The target is a threonine transporter from Bacillales, and the sequence here may cover just one domain of it. The binding site is a mostly helical, largely hydrophobic surface that also carries lysines and glutamates.

Target sequence: MNTNKNDKEHITFNTPFELGLRALTILSAISPSSLDVQRLLFYDYLIIYSSDIKNGPPSIHPHTPHRSGGLIIRRKILQEGLNIMYSKSLLDIVYDHNGITYKSSELTLPFLKLINSNYLTRLQVNTKWITEQFSAYSNDELKNYIDSNLVKWGGEFDYEYLIRGEEKE

The binder is a 119-residue nanobody (VHH), starting from: QVQLQESGGGLVQAGGSLRLSCAASGYTSSINGTGWYRQAPGKEREFVAAINSGGSTFYADSVKGRFTISRDNAKNTVYLQMNSLKPEDTAVYYCAAFTIRRNRIDIYWGQGTQVTVSS

The two are predicted to dock like this:
């Protein structure tokens, strides 16, 4: 299928498969705990752009304008990625008083170890660092940390995104 | 599509050895890694050992030093050498092959082979 330029960039950085794989890395690192989609999204953001954090390891993805503006799009793609991984038994879904959360399955870590990739290795290093740094943060504390540093990290804001928040389209 | 055939299971006394084989057929060039899992009656399936396409190996703590996974690419076969077997190693052993293609992951399972370790 011939896709436009924007679709090709999504395939490079934010495909459902790629976000799903990064989520497996996060879930493996914090096993046996479970995380909701919001926490996974915040961890994914911090892991990819980790060099913006004091003493953080090198970032995985290039720093681009409107990094914060992509969170709504990444949330939808992340949910698709989680569904792909769930359909392959590479993660489990937990339904409890916290709502819907995700955790590693018995297949998660062995699957990740089968992937021979420098990208995954770098991802695992950053994931360990981020999850250790922020393990005591609540989702609200993590959101506030990200929000308070957006100017310093992003360069440019999508001001419409910031005003509208997580409005449905 | 990939098919897996396990063999080599059986009855063995504690302290003994067995070698399991997992022969792959079909579209085997797409396999990114192969692993062994086991399930004892009344227990959840657990990871045993795995080997990736680059030849790196990984083991569950419970089998490190006793089990060795290896691969013969010419035969499309992965082996699990099990030494110093214990009664708690008794289980049905399954091999699984993992493939990654574009934005697709597939996991293929063998039928399982019984390993029984008598005291």
């Amino acid at each position: 299928m011939n896709t436009n330029k924007n679709d090709k960039e999504h395939i490079t950085f934010n495909t459902p498969f790629e976000l799903g794989l990064r989520a497996l890395t996060i879930l493996s690192a914090i096993s046996p705990s479970s995380l909701d989609v919001q926490r996974l999204l915040f961890y994914d953001y911090l892991i990819i752009y980790s060099s913006d954090i004091k003493n953080g390891p090198p970032s995985i993805h290039p720093h681009t304008p409107h990094r914060s503006g992509g969170l709504i799009i990444r949330r939808k793609i992340l949910q698709e990625g989680l569904n792909i991984m769930y359909s392959k038994s590479l993660l489990d879904i937990v339904y409890d008083h916290n709502g819907i959360t995700y955790k590693s399955s018995e297949l998660t870590l062995p699957f990740l170890k089968l992937i021979n990739s420098n990208y995954l290795t770098r991802l695992q290093v950053n994931t360990k660092w981020i999850t250790e740094q922020f393990s005591a943060y609540s989702n609200d504390e993590l959101k506030n940390y990200i929000d308070s540093n957006l100017v310093k990290w992003g360069g440019e804001f999508d001001y419409e995104y910031l005003i509208r928040g997580e409005e449905k389209e | 599509q990939v098919q897996l055939q396990e063999s080599g299971g059986g009855l063995v006394q504690a302290g003994g050895s067995l070698r399991l084989s997992c022969a792959a057929s079909g579209y085997t060039s797409s396999i990114n890694g192969t692993g062994w899992y086991r399930q004892a009656p009344g227990k959840e399936r657990e990871f045993v050992a795995a080997i990736n396409s680059g030849g790196s190996t990984f083991y569950a703590d419970s089998v490190k030093g006793r089990f060795t996974i290896s691969r013969d690419n010419a035969k499309n076969t992965v082996y699990l050498q099990m030494n110093s077997l214990k009664p708690e190693d008794t289980a049905v052993y399954y091999c699984a092959a993992f493939t990654i293609r574009r934005n697709r992951i597939d996991i293929y399972w063998g039928q399982g082979t019984q390993v029984t370790v008598s005291s």

Residues are numbered sequentially along each chain, not by an antibody scheme. All structures and outcomes here come from computation rather than measurement.

At the start, the binder's CDR3 covers target F17, M85, L90 and F111 and makes polar contacts with K88. CDR2 meets target K113 and L114, while framework aromatics rest on L107 and P110. Each mutant is made from, and compared with, the best design so far, called the parent.

## Mutant 1: N52W and D106N

Binder N52, in CDR2, lies against target L114, and D106, in CDR3, forms a salt bridge with target K88. If the binder undergoes N52W and D106N, its complex is predicted to form far less readily. No reliable pose emerges. Tryptophan may be too bulky, and asparagine lacks the charge to pair with lysine, so either could be responsible.

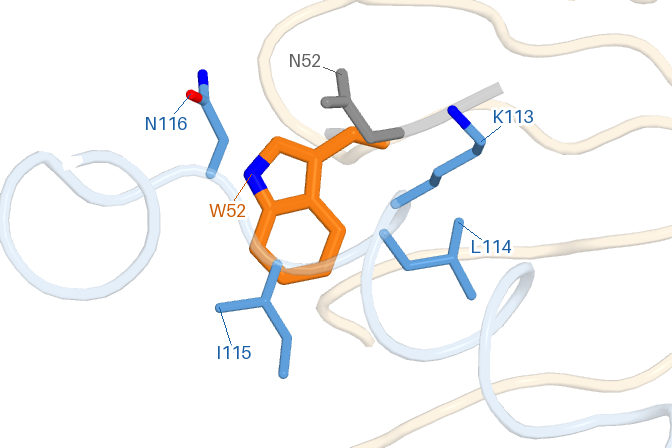
N52W beside target K113, L114, I115 and N116, with the old side chain gray, the new one orange and target residues blue. Dashes in these pictures mark polar contacts in a single prediction; the text goes by what most predictions agree on, which may be fewer bonds.

## Mutant 2: G54Y and I100L

G54 in CDR2 has no stable contact, while I100 in CDR3 touches target F17, F111 and I115. In the predictions, G54Y with I100L appears roughly neutral for binding. Y54 reaches target N116, and L100 keeps F17 and I115 but loses F111. The gain and loss may offset each other, and neither substitution is kept.

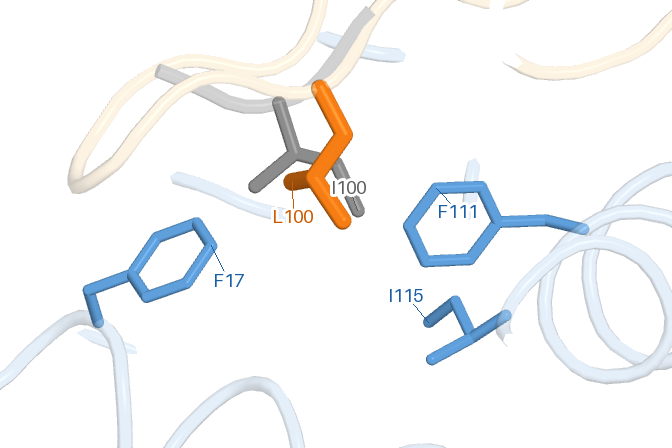
I100L with target F17, F111 and I115.

## Mutant 3: N52W and R102W

N52W again replaces the asparagine on target L114, now alongside R102W at a CDR3 position that only grazes target F17. I'd call this pair a heavy loser in predicted binding. The binder cannot be placed with confidence. Both mutants with W52 fare badly, which suggests crowding near L114, although neither isolates it.

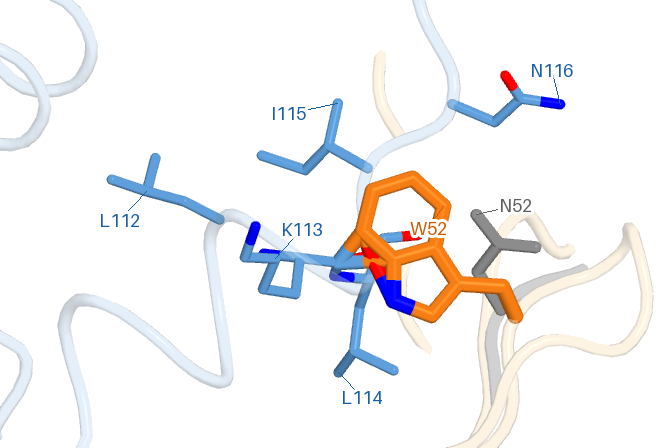
N52W with target residues L112 through N116.

## Mutant 4: F98Y and N103E

In CDR3, F98 sits on target F111 and L114, and N103 on target F17. Computationally, the binder carrying F98Y and N103E binds more favorably than the parent.

Y98 keeps the same partners. E103 stays on F17 and adds packing and a hydrogen bond with target T15, while binder I100 loses its F17 contact. A longer side chain reaching the threonine could explain the gain, but the tyrosine may contribute too. Both substitutions are carried forward.

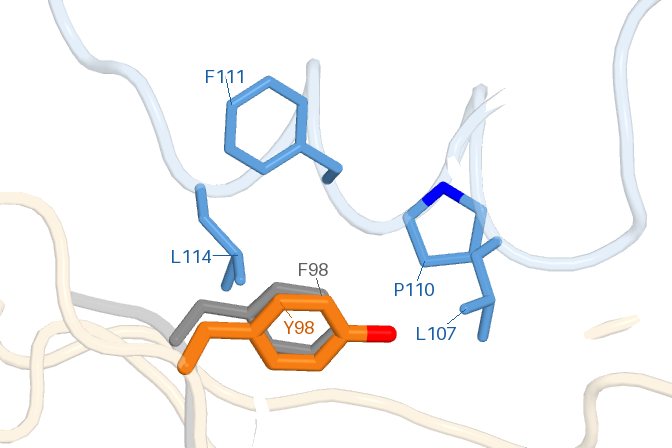
F98Y among target L107, P110, F111 and L114.

## Mutant 5: Y98R and R102G

Y98R replaces the ring on target F111 and L114, and R102G removes a side chain that brushes target F17. Predicted affinity following these substitutions turns out far lower, with no dependable pose. Burying a charge against hydrophobic residues is a likely cost, and glycine may also loosen CDR3.

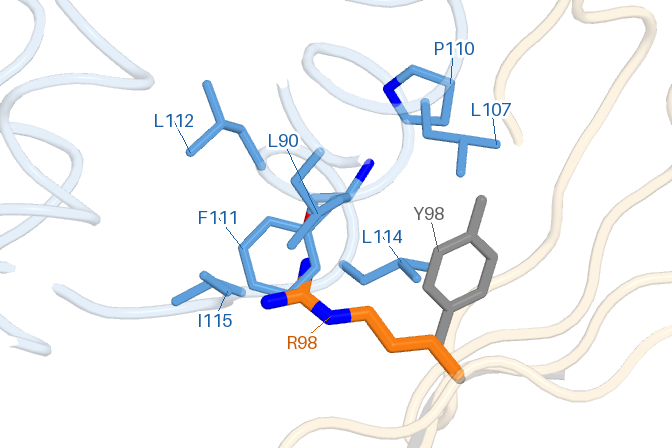
Y98R, overlaid on the parent's pose, near target L107, P110, F111 and L114.

## Mutant 6: R102G and D106W

Binder R102 is only in marginal contact with target F17, whereas D106 pairs with target K88. If the binder undergoes R102G and D106W, its complex is expected to form less readily. Neither new residue holds a contact with the target. Losing the salt bridge is the simplest explanation, though an effect of the glycine cannot be excluded.

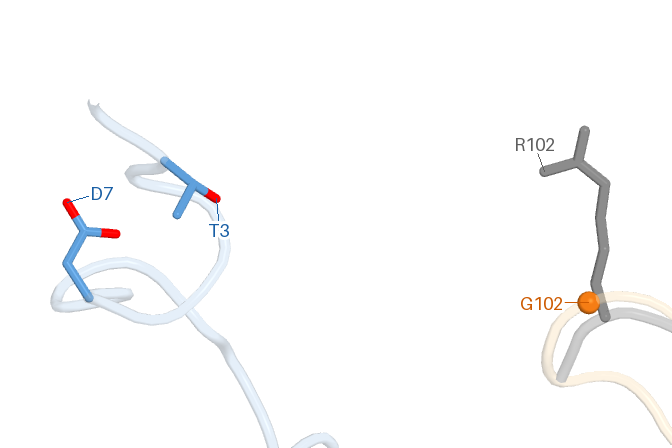
R102G with target T3 and D7.

## Mutant 7: Y98F and I105L

Y98F restores the original ring against target F111 and L114. I105L alters a CDR3 residue that contacts target F17, M85, L90 and F111 and makes a backbone hydrogen bond to K88. As modelled, the pair appears to compromise binding severely, leaving no trustworthy pose.

F98 is compatible with the starting complex, so suspicion falls on L105. Leucine is about as hydrophobic as isoleucine, but it branches farther from the backbone and may fit this surface poorly.

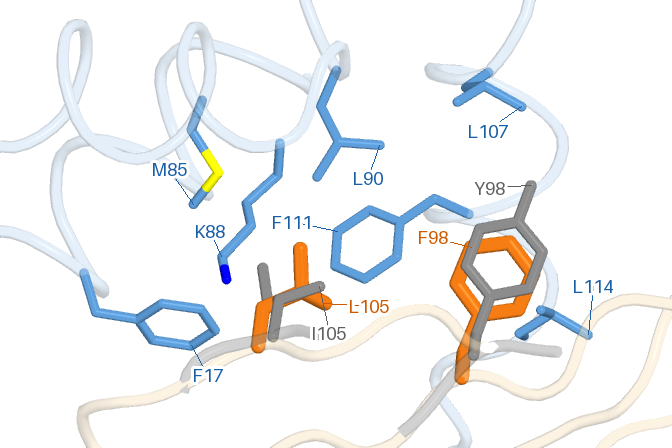
I105L and Y98F with target F17, M85, K88, L90, L107, F111 and L114.

## Mutant 8: R101V and R104E

R101V and R104E replace two CDR3 arginines, neither in steady contact with the target. I'd call this pair a winner in predicted binding, and it becomes the parent.

V101 and E104 make no stable contacts either. Binder E103 even loses its hold on target T15 and sits near the like charge of target E18. The contacts do not explain the gain, which might reflect the loop's reduced positive charge or altered shape.

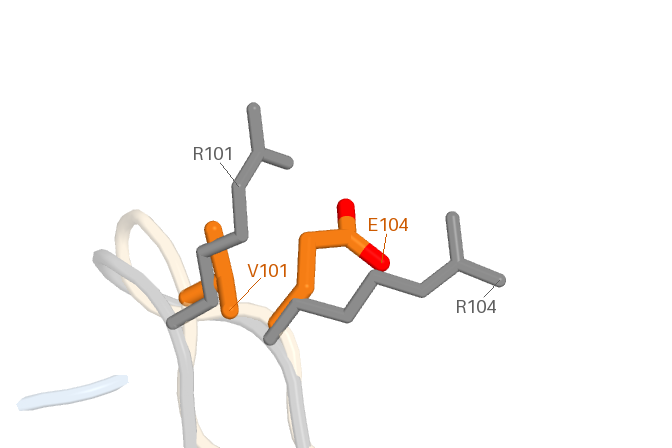
R104E and R101V, with no target residue close enough to be drawn.

## Mutant 9: N52L and I100L

Binder N52 rests on target L114, and I100 on target F111 and I115. Computationally, the binder carrying N52L and I100L binds far less favorably than the parent, and its placement is uncertain. I100L is tolerated alongside G54Y in mutant 2, so the likelier cause is the loss of the small, polar asparagine.

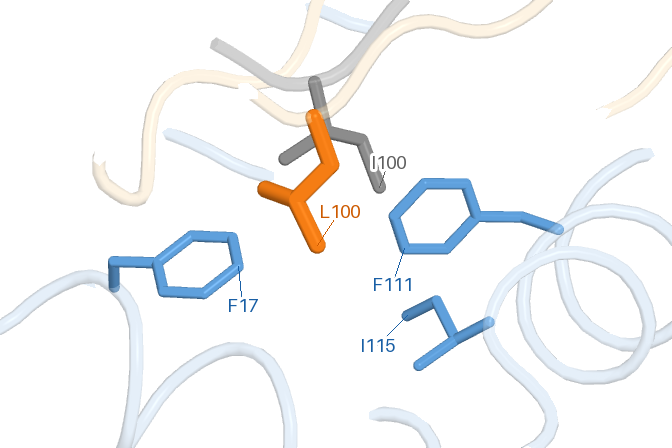
I100L beside target F17, F111 and I115.

## Mutant 10: E103N and I105L

Binder E103 touches target F17 close to E18, while I105 spans target F17, M85, K88, L90 and F111. Predicted affinity following E103N and I105L turns out far lower.

N103 stays on F17. L105 retains K88, including the backbone hydrogen bond, and F111, but gives up F17, M85 and L90. That lost packing probably outweighs both the removal of a like charge near E18 and a new contact between binder A50 and target L114.

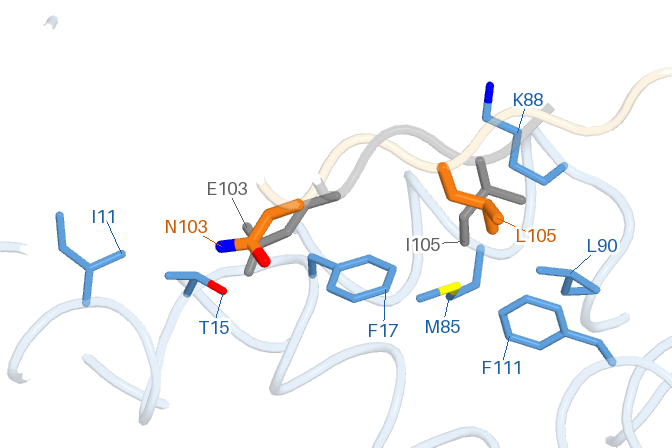
I105L and E103N with target T15, F17, M85, K88, L90 and F111.

## Mutant 11: A50R and I107L

A50 in CDR2 just reaches target L114, and I107 in CDR3 leans on target L90. If the binder undergoes A50R and I107L, its complex is predicted to form far less readily. Without a reliable pose, the cause stays open: arginine may be too large and polar beside L114, or leucine may fit L90 less well.

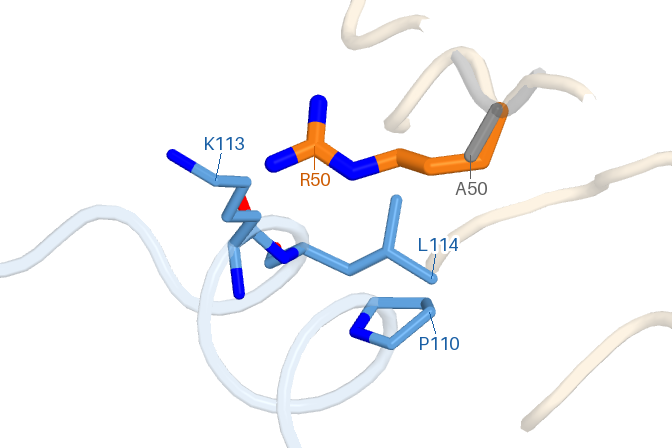
A50R, overlaid on the parent's pose, with target P110, K113 and L114.

## Mutant 12: E103G and I107V

E103G removes the binder side chain on target F17, and I107V shortens the one on target L90. In the predictions, the pair appears to weaken binding greatly, and no convincing pose results. Both substitutions take away packing surface, and glycine may also make the loop costlier to order.

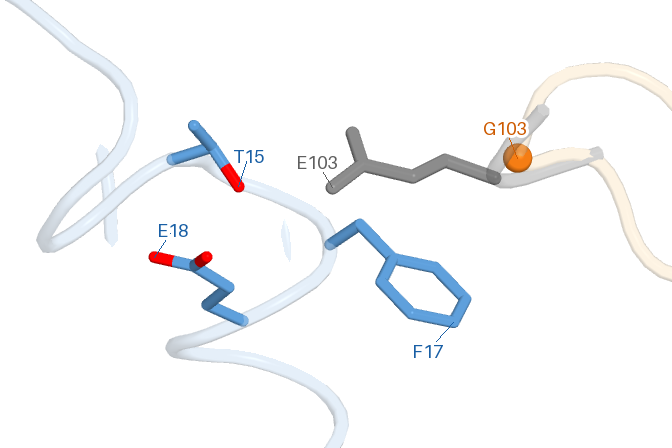
E103G, overlaid on the parent's pose, with target T15, F17 and E18.

## Mutant 13: F58L and Y98T

F58 in CDR2 lies against target K113, and Y98 against target F111 and L114. I'd call F58L with Y98T a winner in predicted binding, and both are carried forward.

L58 keeps K113 and adds target L109 and P110. T98 retains F111 and L114, so those contacts need no aromatic ring. Binder framework residue F47 also gains a backbone hydrogen bond to target E106. The smaller side chains may let the surfaces settle closer together, though neither can be credited alone.

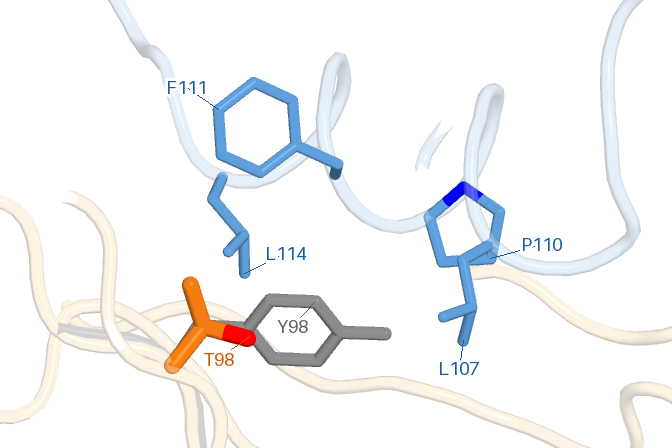
Y98T among target L107, P110, F111 and L114.

## Mutant 14: N52I and I100F

In this parent, N52 touches target L114 and hydrogen-bonds to the backbone of K113, while I100 contacts target F17 and F111. Computationally, the binder carrying N52I and I100F binds far less favorably than the parent, with no well-defined pose. An isoleucine side chain cannot supply that hydrogen bond, and phenylalanine may crowd the target's rings.

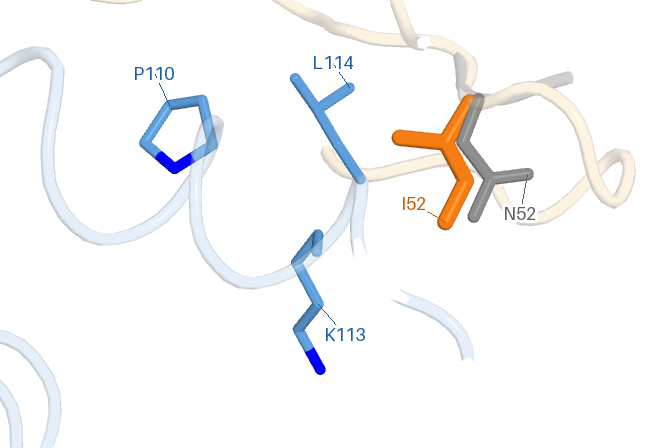
N52I, overlaid on the parent's pose, with target P110, K113 and L114.

## Mutant 15: E103G and I105L

Binder E103 and I105 both touch target F17, with I105 also covering M85, K88, L90 and F111. Predicted affinity following E103G and I105L turns out far lower. There is no reliable pose to inspect, but both substitutions could erode packing around F17.

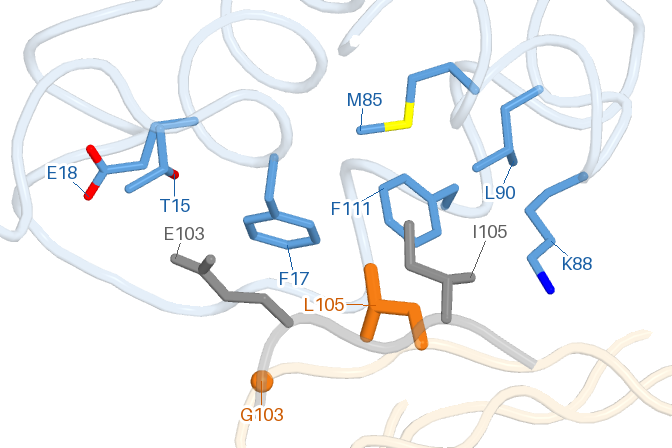
I105L and E103G, overlaid on the parent's pose, with target F17, E18, M85, K88, L90 and F111.

## Mutant 16: E103N and I105L

These substitutions are now made in the parent carrying L58 and T98, where E103 still touches target F17 and I105 sits among F17, M85, L90 and F111. If this binder undergoes E103N and I105L, its complex is expected to form far less readily. This time the pose is uncertain as well. The added contacts elsewhere apparently cannot make up for disturbing this part of CDR3.

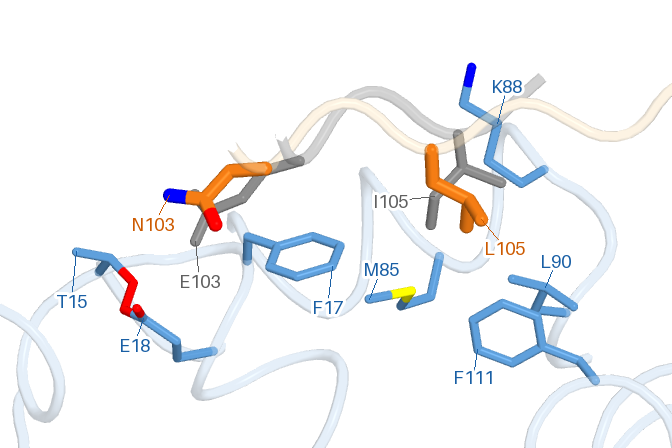
I105L and E103N with target F17, E18, M85, K88, L90 and F111.

## Mutant 17: L58F and D106S

Binder L58 contacts target L109, P110 and K113, and D106 forms the salt bridge with target K88. As modelled, L58F with D106S appears to compromise binding severely. F58 keeps only K113, S106 has no lasting contact, and the hydrogen bond from binder F47 to target E106 disappears. Losses in both regions probably contribute.

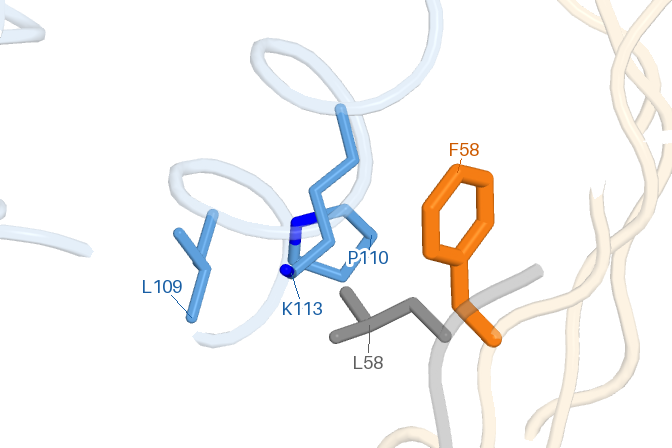
L58F with target L109, P110 and K113.

## The resulting design and what the target favors

The best design is mutant 13: QVQLQESGGGLVQAGGSLRLSCAASGYTSSINGTGWYRQAPGKEREFVAAINSGGSTLYADSVKGRFTISRDNAKNTVYLQMNSLKPEDTAVYYCAATTIVREEIDIYWGQGTQVTVSS

It differs from the start by F58L, F98T, R101V, N103E and R104E. It is predicted to bind far better than the starting nanobody, and its interface is modelled with confidence.

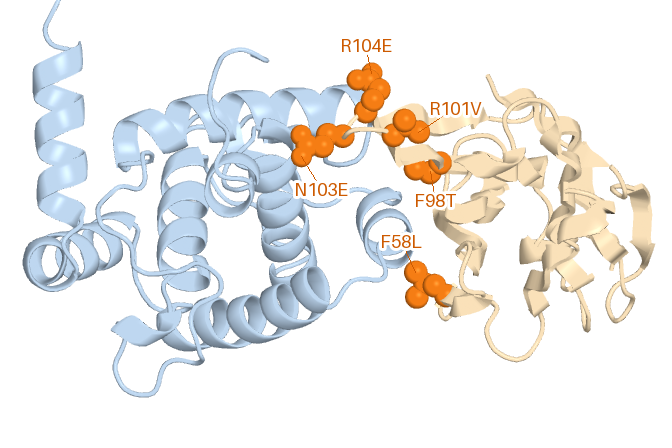
The whole final complex, with the target pale blue, the binder pale orange and side chains that differ from the start as orange spheres.

The predictions favor a CDR3 that lays isoleucines across the target's hydrophobic surface. Binder I105 is central, covering target F17, M85, L90 and F111 while hydrogen-bonding through the backbone to K88. I100 and I107 extend that packing, and an acidic residue at 106 pairs with K88. Glutamate at 103 is accepted on target F17 despite nearby E18, and replacing the arginines at 101 and 104 together helps for reasons the contacts do not reveal.

Along target L109 to L114, the predictions favor modestly sized binder side chains: leucine at 58 together with threonine at 98, and asparagine at 52 to hydrogen-bond with the K113 backbone. Binder N32 in CDR1 also touches L114, while framework Y37, F47 and W109 cover target L107 and P110.

Every mutant changes two residues, so warnings about single positions are inferences. With that limit, the predictions argue against bulky or hydrophobic residues at binder position 52, arginine at 50 or 98, glycine at 103, loss of the charge at 106, and even conservative changes to I107 or, above all, I105.